User: The target is the damage-inducible protein DinB from Actinomycetota, and the binder is a nanobody. Numbering runs sequentially along each chain.

Target sequence: MQALLVNKQVLFAFHGRASRDRGFPYFCPYSLLMTIGLDRLLRHMGWANQKTIAHLESLSAESLMAFATNSEWFVAEILHHIVDSADHYAFRISGKPALSLPGEPCIDDVKQISDLARIKEQAAIVDAALLECVKLDDVQLEFENYSGKMVKRWRSTILSQAIHHATEHRAQIASALEARGFVAVDLDELDLWSYEIETGR

Starting nanobody sequence: QVQLQESGGGLVQAGGSLRLSCAASGIIFSRYNMAWYRQTPGKQRERIAIISHSGNTDYVDSVKGRFTISRDDAKNTMYLQMNSLIPEDTAVYYCNLVHLFFDGREQFWGRGTQVTVSS

Modelled complex:
């Protein structure tokens, strides 16, 4: 029998020879299915967040007050926003704040260099909680958005938003530092290539 | 419904002082970062001073040392003390209130108040 007939069910196999079609195998063999789970992307996010905070720990207190062009926010407030928003995302997904506080999430402001140790620990806890959320079933959640309107969001959408949100705001921190003459966090050292080199996957 | 009411603008001689106020109603004022912007005809609006909800401030170089932003959360009011005014400070001054939520940005603008500095 021709295993090569694959084709019947597969729409599916190889050859020999053979033929590397560019539009090729027409069955969906499992080996062609790319699976990058949200868990891998969330691990990168947590790693990048930690490296960003470590960079800020190496700078002067004035760097925390660096004010971005065309933004109402200082670096310290952007960092707080990354972590506070992630805690809200975890709360919306699971029904419980990641930091085990009663009620809606509420994280203290970052006002000085000594607060960075606290926010670094809080970020690790929140990012780990988001990673645990990958295990939950994907369902639509209903909640009030910032303007008081009821919205429906998939859990997977909220998790994906957490990744993009942190990435965008880390870039905003880098831009604010550069604009004010501080050593900016190097975004090339936070990318997925660097993560894979450091961690192996 | 949020309302912002600016006051304190007017005509002043160079070297003089003015104090602008921005009073807000319909919001929890203490949650907002606040800024003063100014605009001259034909130019983009320029943010000149900012004060965070936690009290941190910054200024553009052209006003640093002459202007002081402050807030009184009990009165729902932000202020801009402008000293040593020069004709280049002539502009319409706007207050701006911003709050970041995890899923959006809320922003309010005042209608503006004219400041004119004569030489």

Every structure and every change in binding discussed here comes out of a computational model; none of it was measured.

The first candidate makes two substitutions in CDR3 of the starting design: V to R at position 98 and F to H at position 101. How does it fare?

Reply: It scores far below the starting design in the predictions, so the starting design stays the best so far. There, the binder's V98 packs against the target's E72 and W73, while F101 packs against the target's Y146. For the double mutant the model finds no placement it trusts, so there are no new contacts to compare. One plausible factor is that both substitutions replace greasy side chains with more polar ones beside aromatic target residues, but the pair can't be separated.

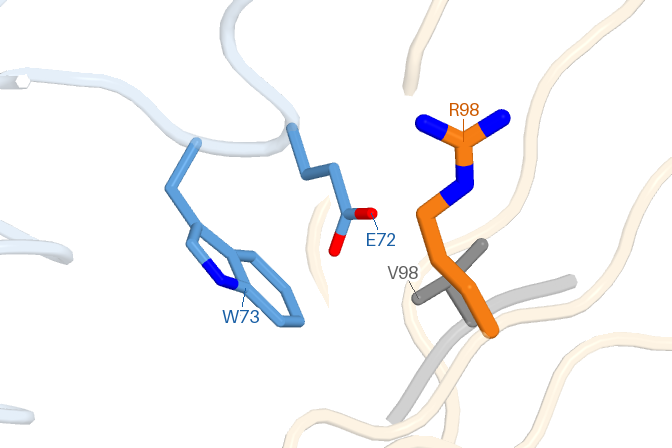
Close-up of V98R, with the old side chain in gray, the new one in orange and the target's E72 and W73 in blue. Dashes in these pictures mark polar contacts in a single prediction; only those that persist from model to model count as bonds in the text.

User: Still on the starting design, the next candidate combines D to E at position 103 with E to I at position 106, both in CDR3. What changes?

Reply: The model expects this pair to reduce affinity by a large margin, and it is not carried forward. D103 begins with a good set of contacts: it packs against the target's N145 and Y146 and hydrogen-bonds to the backbone of Y146. E106 only grazes Y146. Once again the predicted pose is too uncertain to read. D to E keeps the negative charge and adds length, so a tight fit around D103 may be disturbed, though the loss of charge at position 106 could matter as well.

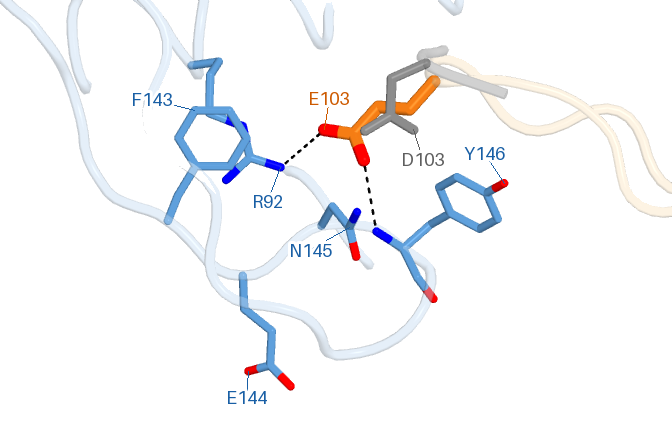
Close-up of D103E beside the target's R92, F143, E144, N145 and Y146.

User: Now S to L at position 54 in CDR2, along with R to K at position 105 in CDR3. Does the starting design gain or lose from these?

Reply: It gains: the pair is computed to be favorable, and this candidate becomes the best design so far. S54 makes only light contact with the target's E77, D109 and K111, whereas L54 packs against F74, D109 and K111. At position 105, the arginine's salt bridge with the target's E72 gives way to lysine packing against W73. A likely contributor is the larger, greasy leucine covering surface that serine left mostly open. There are costs nearby, including the loss of the S52 hydrogen bond to E77, and the contacts can't say how much each substitution contributes.

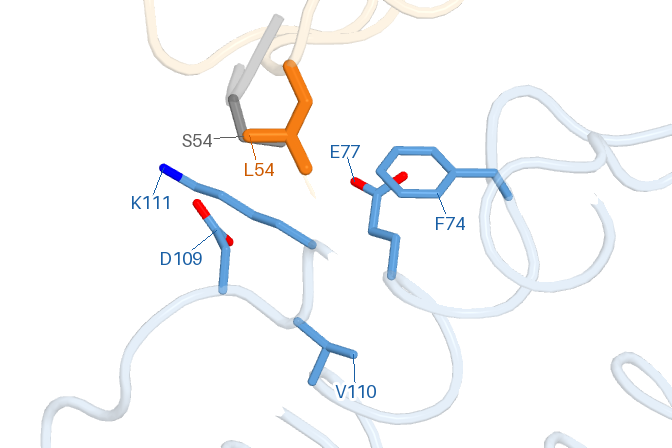
Close-up of S54L with the target's F74, E77, D109, V110 and K111.

User: Working from that design, with L54 and K105 in place, a candidate changes L to D at position 100, in the middle of CDR3. What does a charged residue do there?

Reply: By the model, this version is less likely to bind, so L100 stays. The leucine packs against the target's W73 and H81. The aspartate keeps contact with W73 and adds a hydrogen bond to it, but no longer packs against H81, and the binder's K105 loses its packing on W73. Since the substitution is made alone, the predicted drop belongs to it. The probable reason is that a charged side chain suits this ring-lined surface less well than a greasy one, and the new hydrogen bond doesn't make up for that.

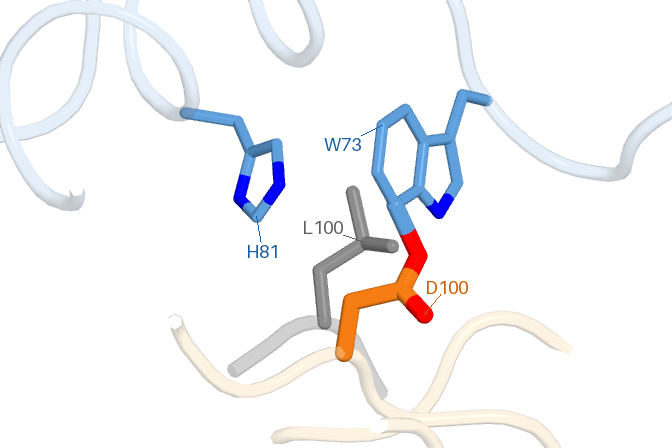
Close-up of L100D against the target's W73 and H81.

User: Back to position 54. The next candidate takes the new leucine to phenylalanine, L to F, with nothing else altered. Is an aromatic ring an improvement?

Reply: No, F54 scores far below the best design so far in the model's ranking. That is striking, because the ring keeps the leucine's packing against the target's F74, D109 and K111 and adds V110. The only listed loss is at a distance, where the binder's E106 stops packing against Y146. The contacts therefore don't account for so large a drop. Phenylalanine's greater bulk may strain the fit, but that is a guess from size alone. L54 is retained.

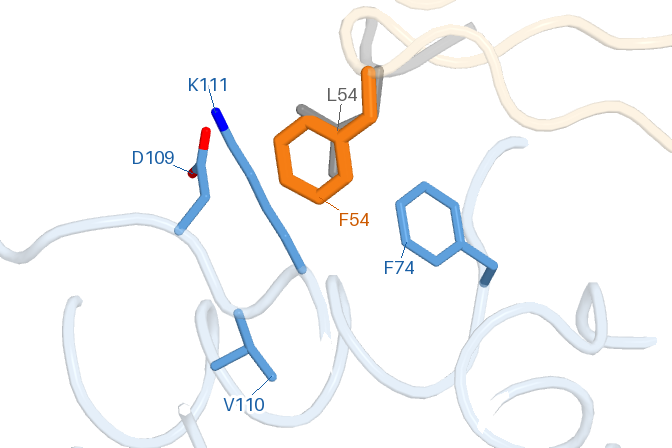
Close-up of L54F with the target's F74, D109, V110 and K111.

User: Two CDR2 substitutions come next on the same best design: N to M at position 56 and D to W at position 58. Both put larger, greasier side chains near the target's F67 and F74. What happens?

Reply: The pair is computed to be unfavorable, and the best design so far is unchanged. N56 had packed against the target's M65 and F67 and hydrogen-bonded to the backbone of M65; M56 packs against F74 and A76 instead. D58 had packed against F67 and formed a salt bridge with R180; W58 packs against F67 and F74, but the salt bridge is gone. Losing those polar links probably outweighs the added greasy contact. Which substitution does more harm is not resolved.

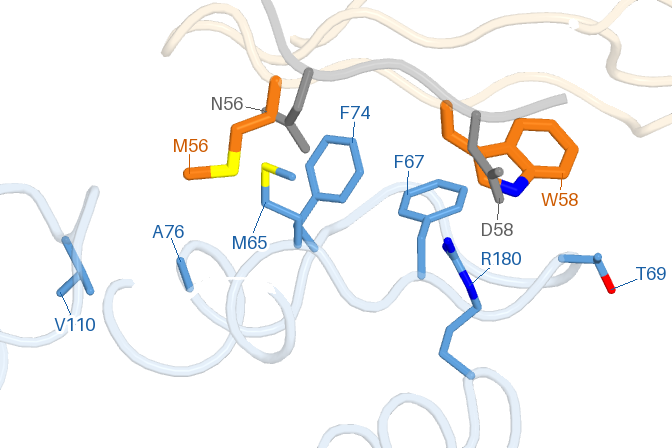
Close-up of N56M and D58W with the target's M65, F67, T69, F74, A76, V110 and R180.

User: Suppose position 56 goes from N to L instead, and D to G is made at position 103 in the same candidate. How does that compare with the best design so far?

Reply: A reduction in affinity is predicted here too, so both original residues remain. L56 packs against the target's M65 and F74 but lacks the asparagine's hydrogen bond to the M65 backbone. G103 has no side chain to replace what D103 provided, namely packing on N145 and Y146 and a hydrogen bond to the Y146 backbone, and it only brushes Y146. The backbone hydrogen bond from the binder's F102 to Y89 disappears as well. Lost polar contacts at both sites fit the result, without showing which counts more.

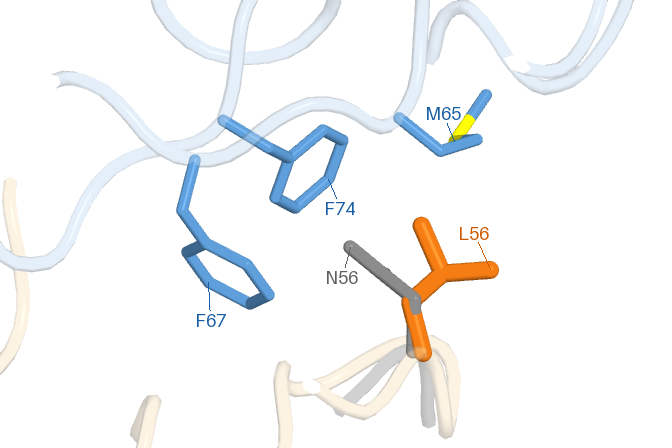
Close-up of N56L with the target's M65, F67 and F74.

User: Next, a CDR3 pair on the best design so far: V to T at position 98 and L to F at position 100. One side chain becomes more polar, the other aromatic. What is the verdict?

Reply: The model places this candidate far down, and it is dropped. Before the change, V98 packs against the target's E72 and W73, and L100 against W73 and H81. Afterwards the model can't settle on a reliable pose, so the contacts offer no explanation. Threonine's polarity or phenylalanine's bulk could each be at fault. The result says only that this combination is a poor replacement for V98 and L100 together.

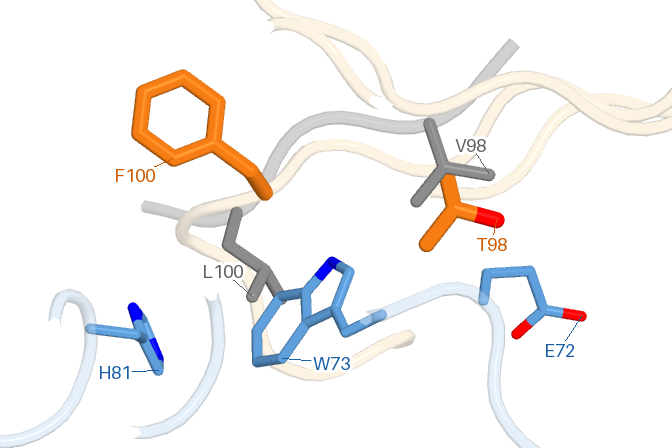
Close-up of V98T and L100F with the target's E72, W73 and H81.

User: Position 56 again, this time N to T, a small polar residue, paired with G to D at position 104 in CDR3. Does keeping some polarity at 56 help?

Reply: Not in this combination, which is expected to bind much more weakly than the best design so far. T56 still packs against the target's M65, but the contact with F67 and the hydrogen bond to the M65 backbone are both missing. D104 packs against Y146, which G104 had only skimmed. Around them, S52 loses F67, F102 loses Y89 and D103 loses N145. The missing asparagine hydrogen bond is one likely cost, and the new side chain at 104 may be another. N56 and G104 stay.

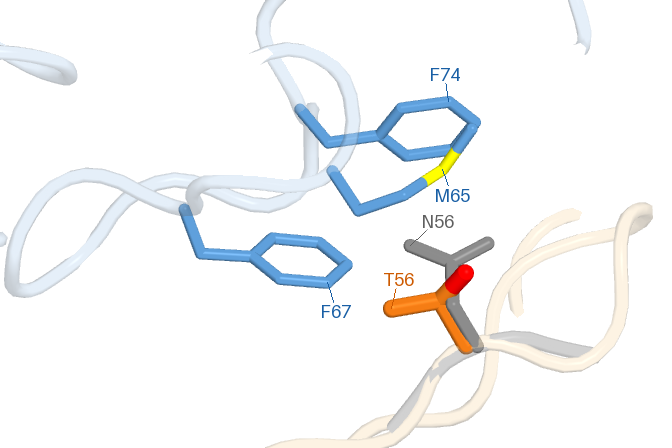
Close-up of N56T with the target's M65, F67 and F74.

User: Another pair on the unchanged best design: D to Y at position 58 and L to I at position 100. The second looks very conservative. Is the combination tolerated?

Reply: It is not; the computed ranking falls a long way. In the best design so far, D58 packs against the target's F67 and bridges to R180, and L100 packs against W73 and H81. No dependable pose emerges for the double mutant, so what replaces those contacts is unknown. Tyrosine can't supply the negative charge that pairs with R180, which is a reasonable suspect, but the change from leucine to isoleucine was never tested by itself here. Neither is kept.

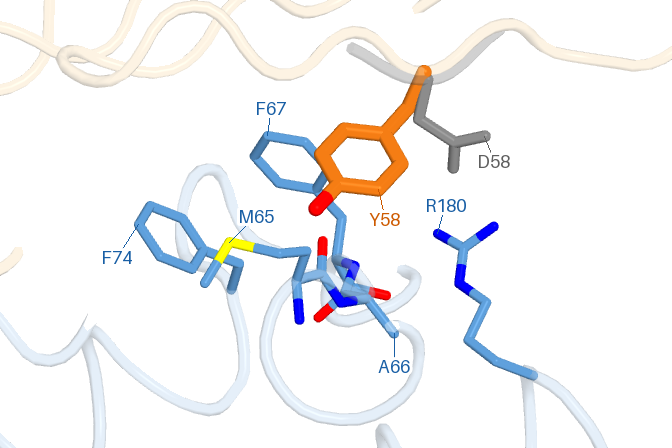
Close-up of D58Y, laid onto the earlier design's pose, with the target's M65, A66, F67, F74 and R180.

User: What about L to N at position 100 with K to L at position 105? That moves the greasy side chain along the loop.

Reply: This candidate scores below the best design so far, which again stands. N100 packs against the target's W73 but gives up H81. L105 leaves W73 and makes only a slight contact with Y146. The binder's R47 picks up a salt bridge with E72, while E106 loses its packing on Y146. Replacing the greasy L100 with a polar side chain probably hurts, as it also weakens contact with H81, but the change at 105 may share the blame.

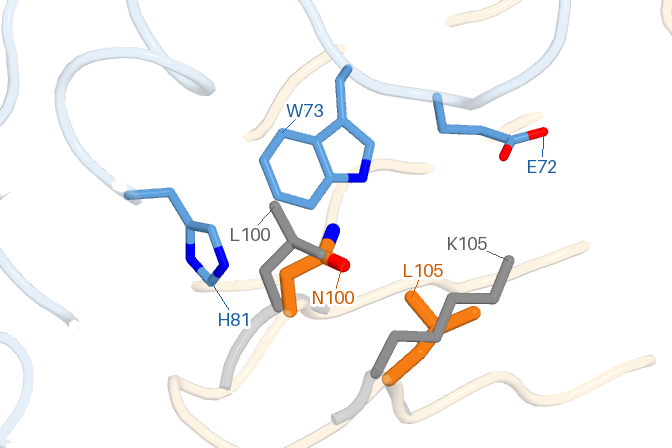
Close-up of L100N and K105L with the target's E72, W73 and H81.

User: The next candidate alters neighbors in CDR3: F to I at position 101 and F to W at position 102. How does reshaping that greasy pair affect the prediction?

Reply: Affinity is expected to improve, and this becomes the best design so far, with I101 and W102 carried forward. I101 packs against the target's Y146, just as F101 did. W102 keeps the packing on S85, H88, Y89 and R92 but drops F143, and its backbone hydrogen bond goes to S85 rather than Y89. D103 loses contact with N145. There are no more contacts than before, so they don't really explain the gain. Tryptophan's larger aromatic surface may fit this patch better, though the two substitutions were made together.

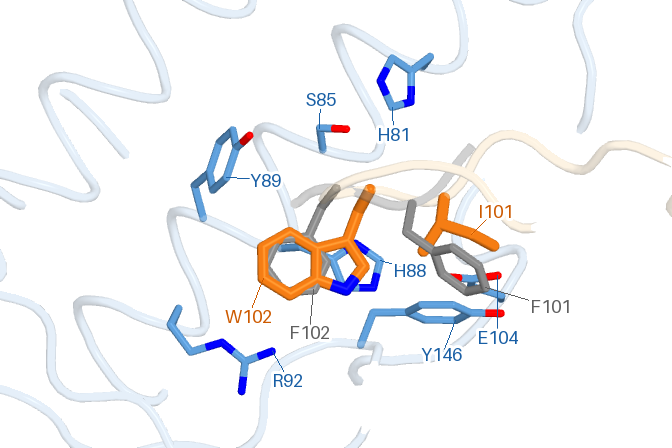
Close-up of F101I and F102W with the target's H81, S85, H88, Y89, R92, E104 and Y146.

User: On this new best design, I to Y at position 50 in CDR2 is tried alone. The isoleucine sits against the target's F67 and E72. Can a tyrosine take its place?

Reply: The model says it can't: a large loss of affinity is predicted. Y50 still packs against F67 but loses E72. Nearby, S52 no longer packs against F67, and N56 no longer hydrogen-bonds to the M65 backbone. A new salt bridge between the binder's K105 and the target's E72 doesn't offset this. The larger tyrosine probably disturbs how CDR2 sits on the target. I50 is kept.

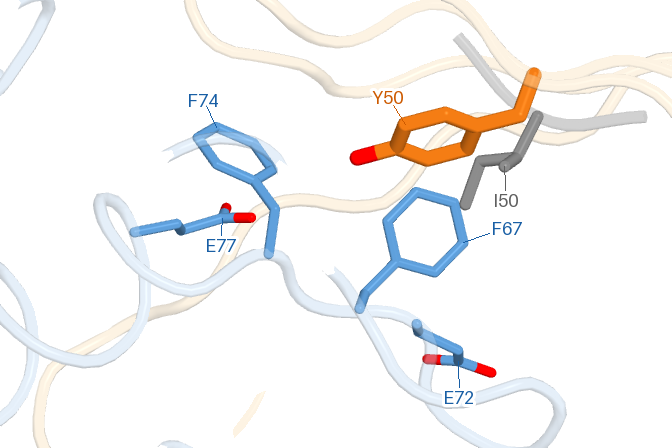
Close-up of I50Y with the target's F67, E72, F74 and E77.

User: Then D to R at position 103, also alone, reversing the charge. D103 currently packs against the target's Y146 and hydrogen-bonds to its backbone. What follows?

Reply: Reversing the charge makes the design less likely to bind, by the model, and D103 remains. R103 still packs against Y146, but the hydrogen bond to that residue's backbone is lost, which may be much of the reason. H53 also loses its hydrogen bond to the target's D109. Two gains come with the change, a backbone hydrogen bond from I101 to H81 and a salt bridge from K105 to E72, yet the overall prediction is still worse.

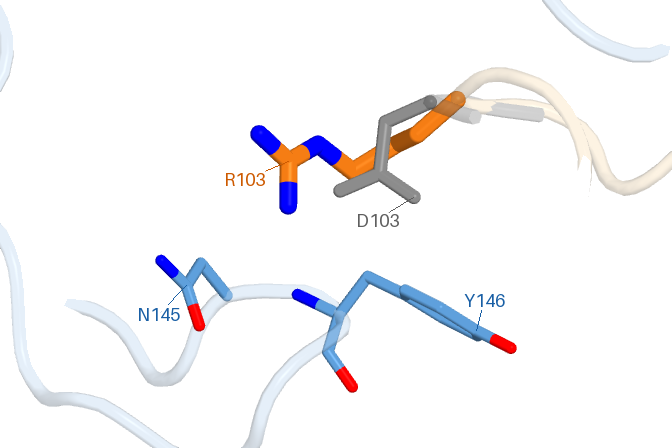
Close-up of D103R with the target's N145 and Y146.

User: Position 99 in CDR3 hasn't been touched yet. The candidate is H to R there, on the same best design. H99 makes only slight contact with the target's W73, so does it matter?

Reply: It does: the substitution is computed to be favorable, and R99 joins the best design so far. Its own contact is no greater than the histidine's, still a light touch on W73. The visible differences are elsewhere: K105 forms a salt bridge with the target's E72, L54 packs against M65 and N56 against F74, and R47 is no longer close to the like-charged R180. The firmer positive charge of arginine may help, but no direct charge pairing is seen for R99, so that remains tentative.

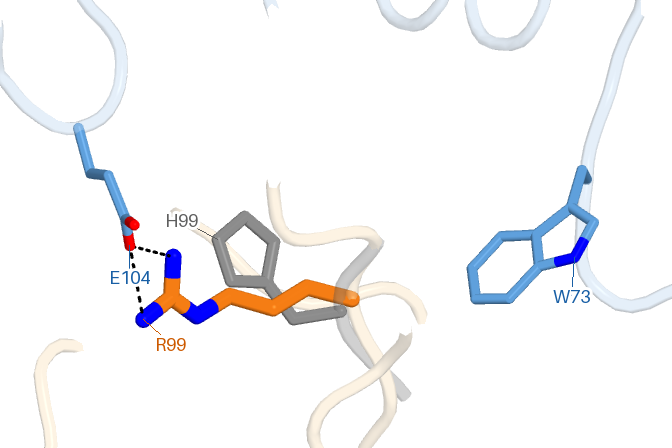
Close-up of H99R with the target's W73 and E104.

User: Would an aromatic side chain do better at that spot? The candidate changes R to F at position 99.

Reply: F99 scores below the best design so far in the predictions, so R99 stays. The phenylalanine touches the target's W73 as lightly as the arginine did, and gains no real packing from its ring. L100 loses its contact with E77. Removing the positive charge is a possible cause, consistent with arginine also ranking above histidine here, but the direct contacts alone don't settle it.

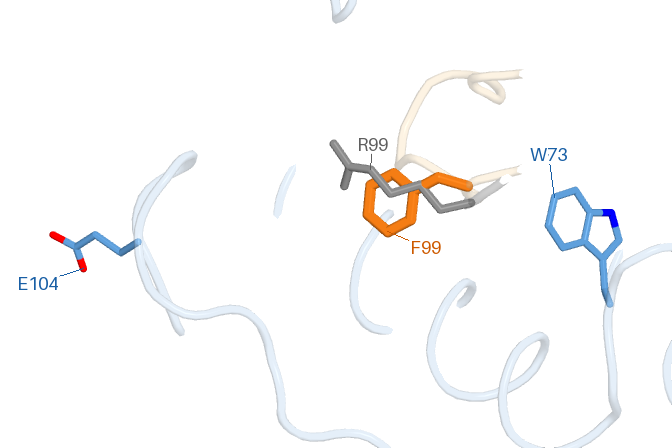
Close-up of R99F with the target's W73 and E104.

User: Next, I to R at position 50 with L to V at position 100. The arginine brings charge to CDR2, and the valine is a slightly smaller greasy residue. What does the model make of them?

Reply: It predicts a severe loss, and neither is adopted. R50 packs against the target's F67 and hydrogen-bonds to the backbones of A68 and S71, but I50's packing on E72 is gone. V100 keeps the leucine's contacts with W73, E77 and H81. Y37 and R47 both gain polar links to E72, while R47 loses the S71 backbone, H53 loses D109 and N56 loses F74. Putting a long, charged side chain where a compact greasy one sat is the likelier problem, though the pair doesn't prove it.

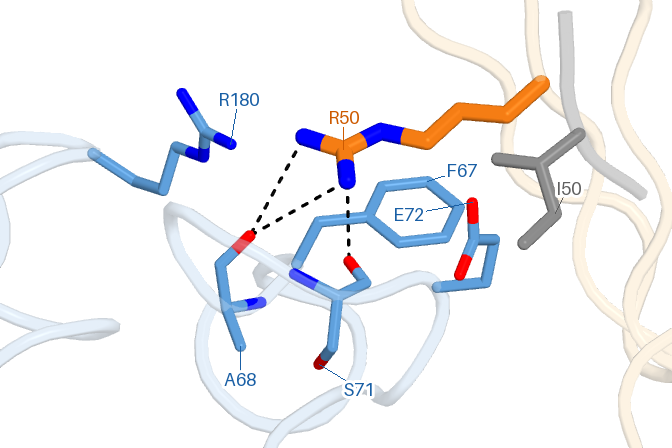
Close-up of I50R with the target's F67, A68, S71, E72 and R180.

User: And L to F at position 54, now in the updated background and joined by K to L at position 105?

Reply: This too is expected to reduce affinity greatly, leaving the best design so far as it was. F54 keeps the leucine's packing on the target's M65, F74 and K111 and adds D109 and V110. L105 still packs against W73 but can't form the lysine's salt bridge with E72. H53 loses its hydrogen bond to D109, and N56 its packing on F74. The lost charge pair is a plausible cost, and F54 had already ranked far lower when tested alone, again despite added contacts.

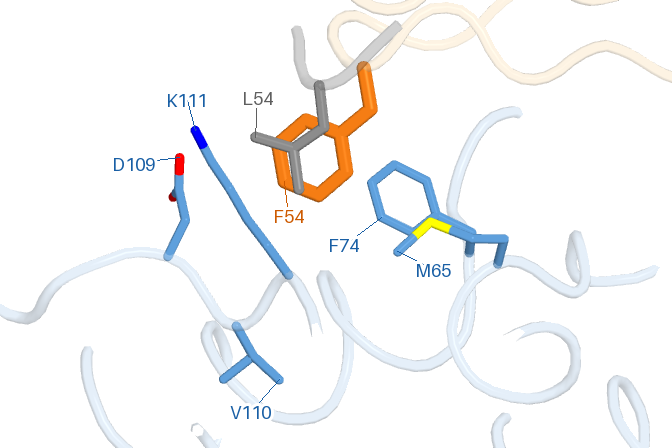
Close-up of L54F with the target's M65, F74, D109, V110 and K111.

User: Which design comes out on top, and what does this target want from a binder?

Reply: The overall best is the starting nanobody with L54, R99, I101, W102 and K105, and it is predicted to bind far better than the start.

Final nanobody sequence: QVQLQESGGGLVQAGGSLRLSCAASGIIFSRYNMAWYRQTPGKQRERIAIISHLGNTDYVDSVKGRFTISRDDAKNTMYLQMNSLIPEDTAVYYCNLVRLIWDGKEQFWGRGTQVTVSS

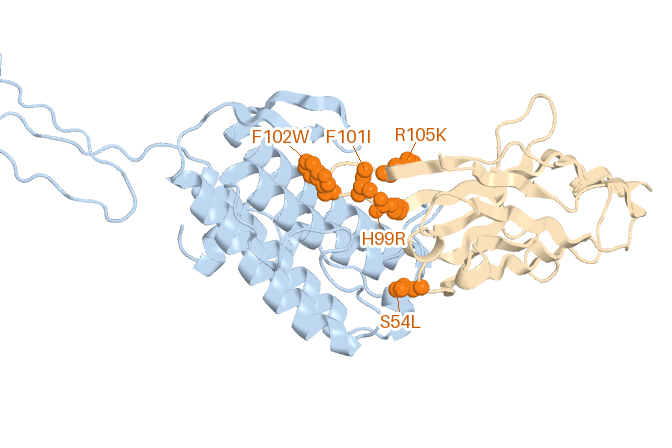
The whole final complex, with the target in pale blue, the binder in pale orange and the side chains that differ from the start as orange spheres.

In CDR2, the predictions favor a compact, greasy residue at position 50, against the target's F67 and E72; tyrosine alone fares far worse, and arginine does too in a pair. Position 54 favors leucine over phenylalanine, so more contact is no guarantee of a better ranking. N56 and D58 look worth keeping for their polar links to the M65 backbone and to R180, though their replacements were only tried in combinations.

In CDR3, L100 suits the surface around W73 and H81. Aspartate alone is unfavorable there, and the other replacements came with partners, so their separate effects are unknown. V98 is likewise best left alone, with the same caution. I101 and W102 are favored as a pair beside Y146 and the S85 to R92 helix face. D103 is favored for its hydrogen bond to the Y146 backbone, and reversing its charge is predicted to hurt. Arginine is favored at position 99, for reasons the contacts leave open. At position 105, a positive charge can pair with E72, and both candidates with leucine there rank lower, each alongside another change.

The predictions thus favor greasy side chains of the right size against the target's aromatic residues, with polar and charged partners kept where they already have a match. They advise against swapping those partners for bulk, or putting charge where L100 packs.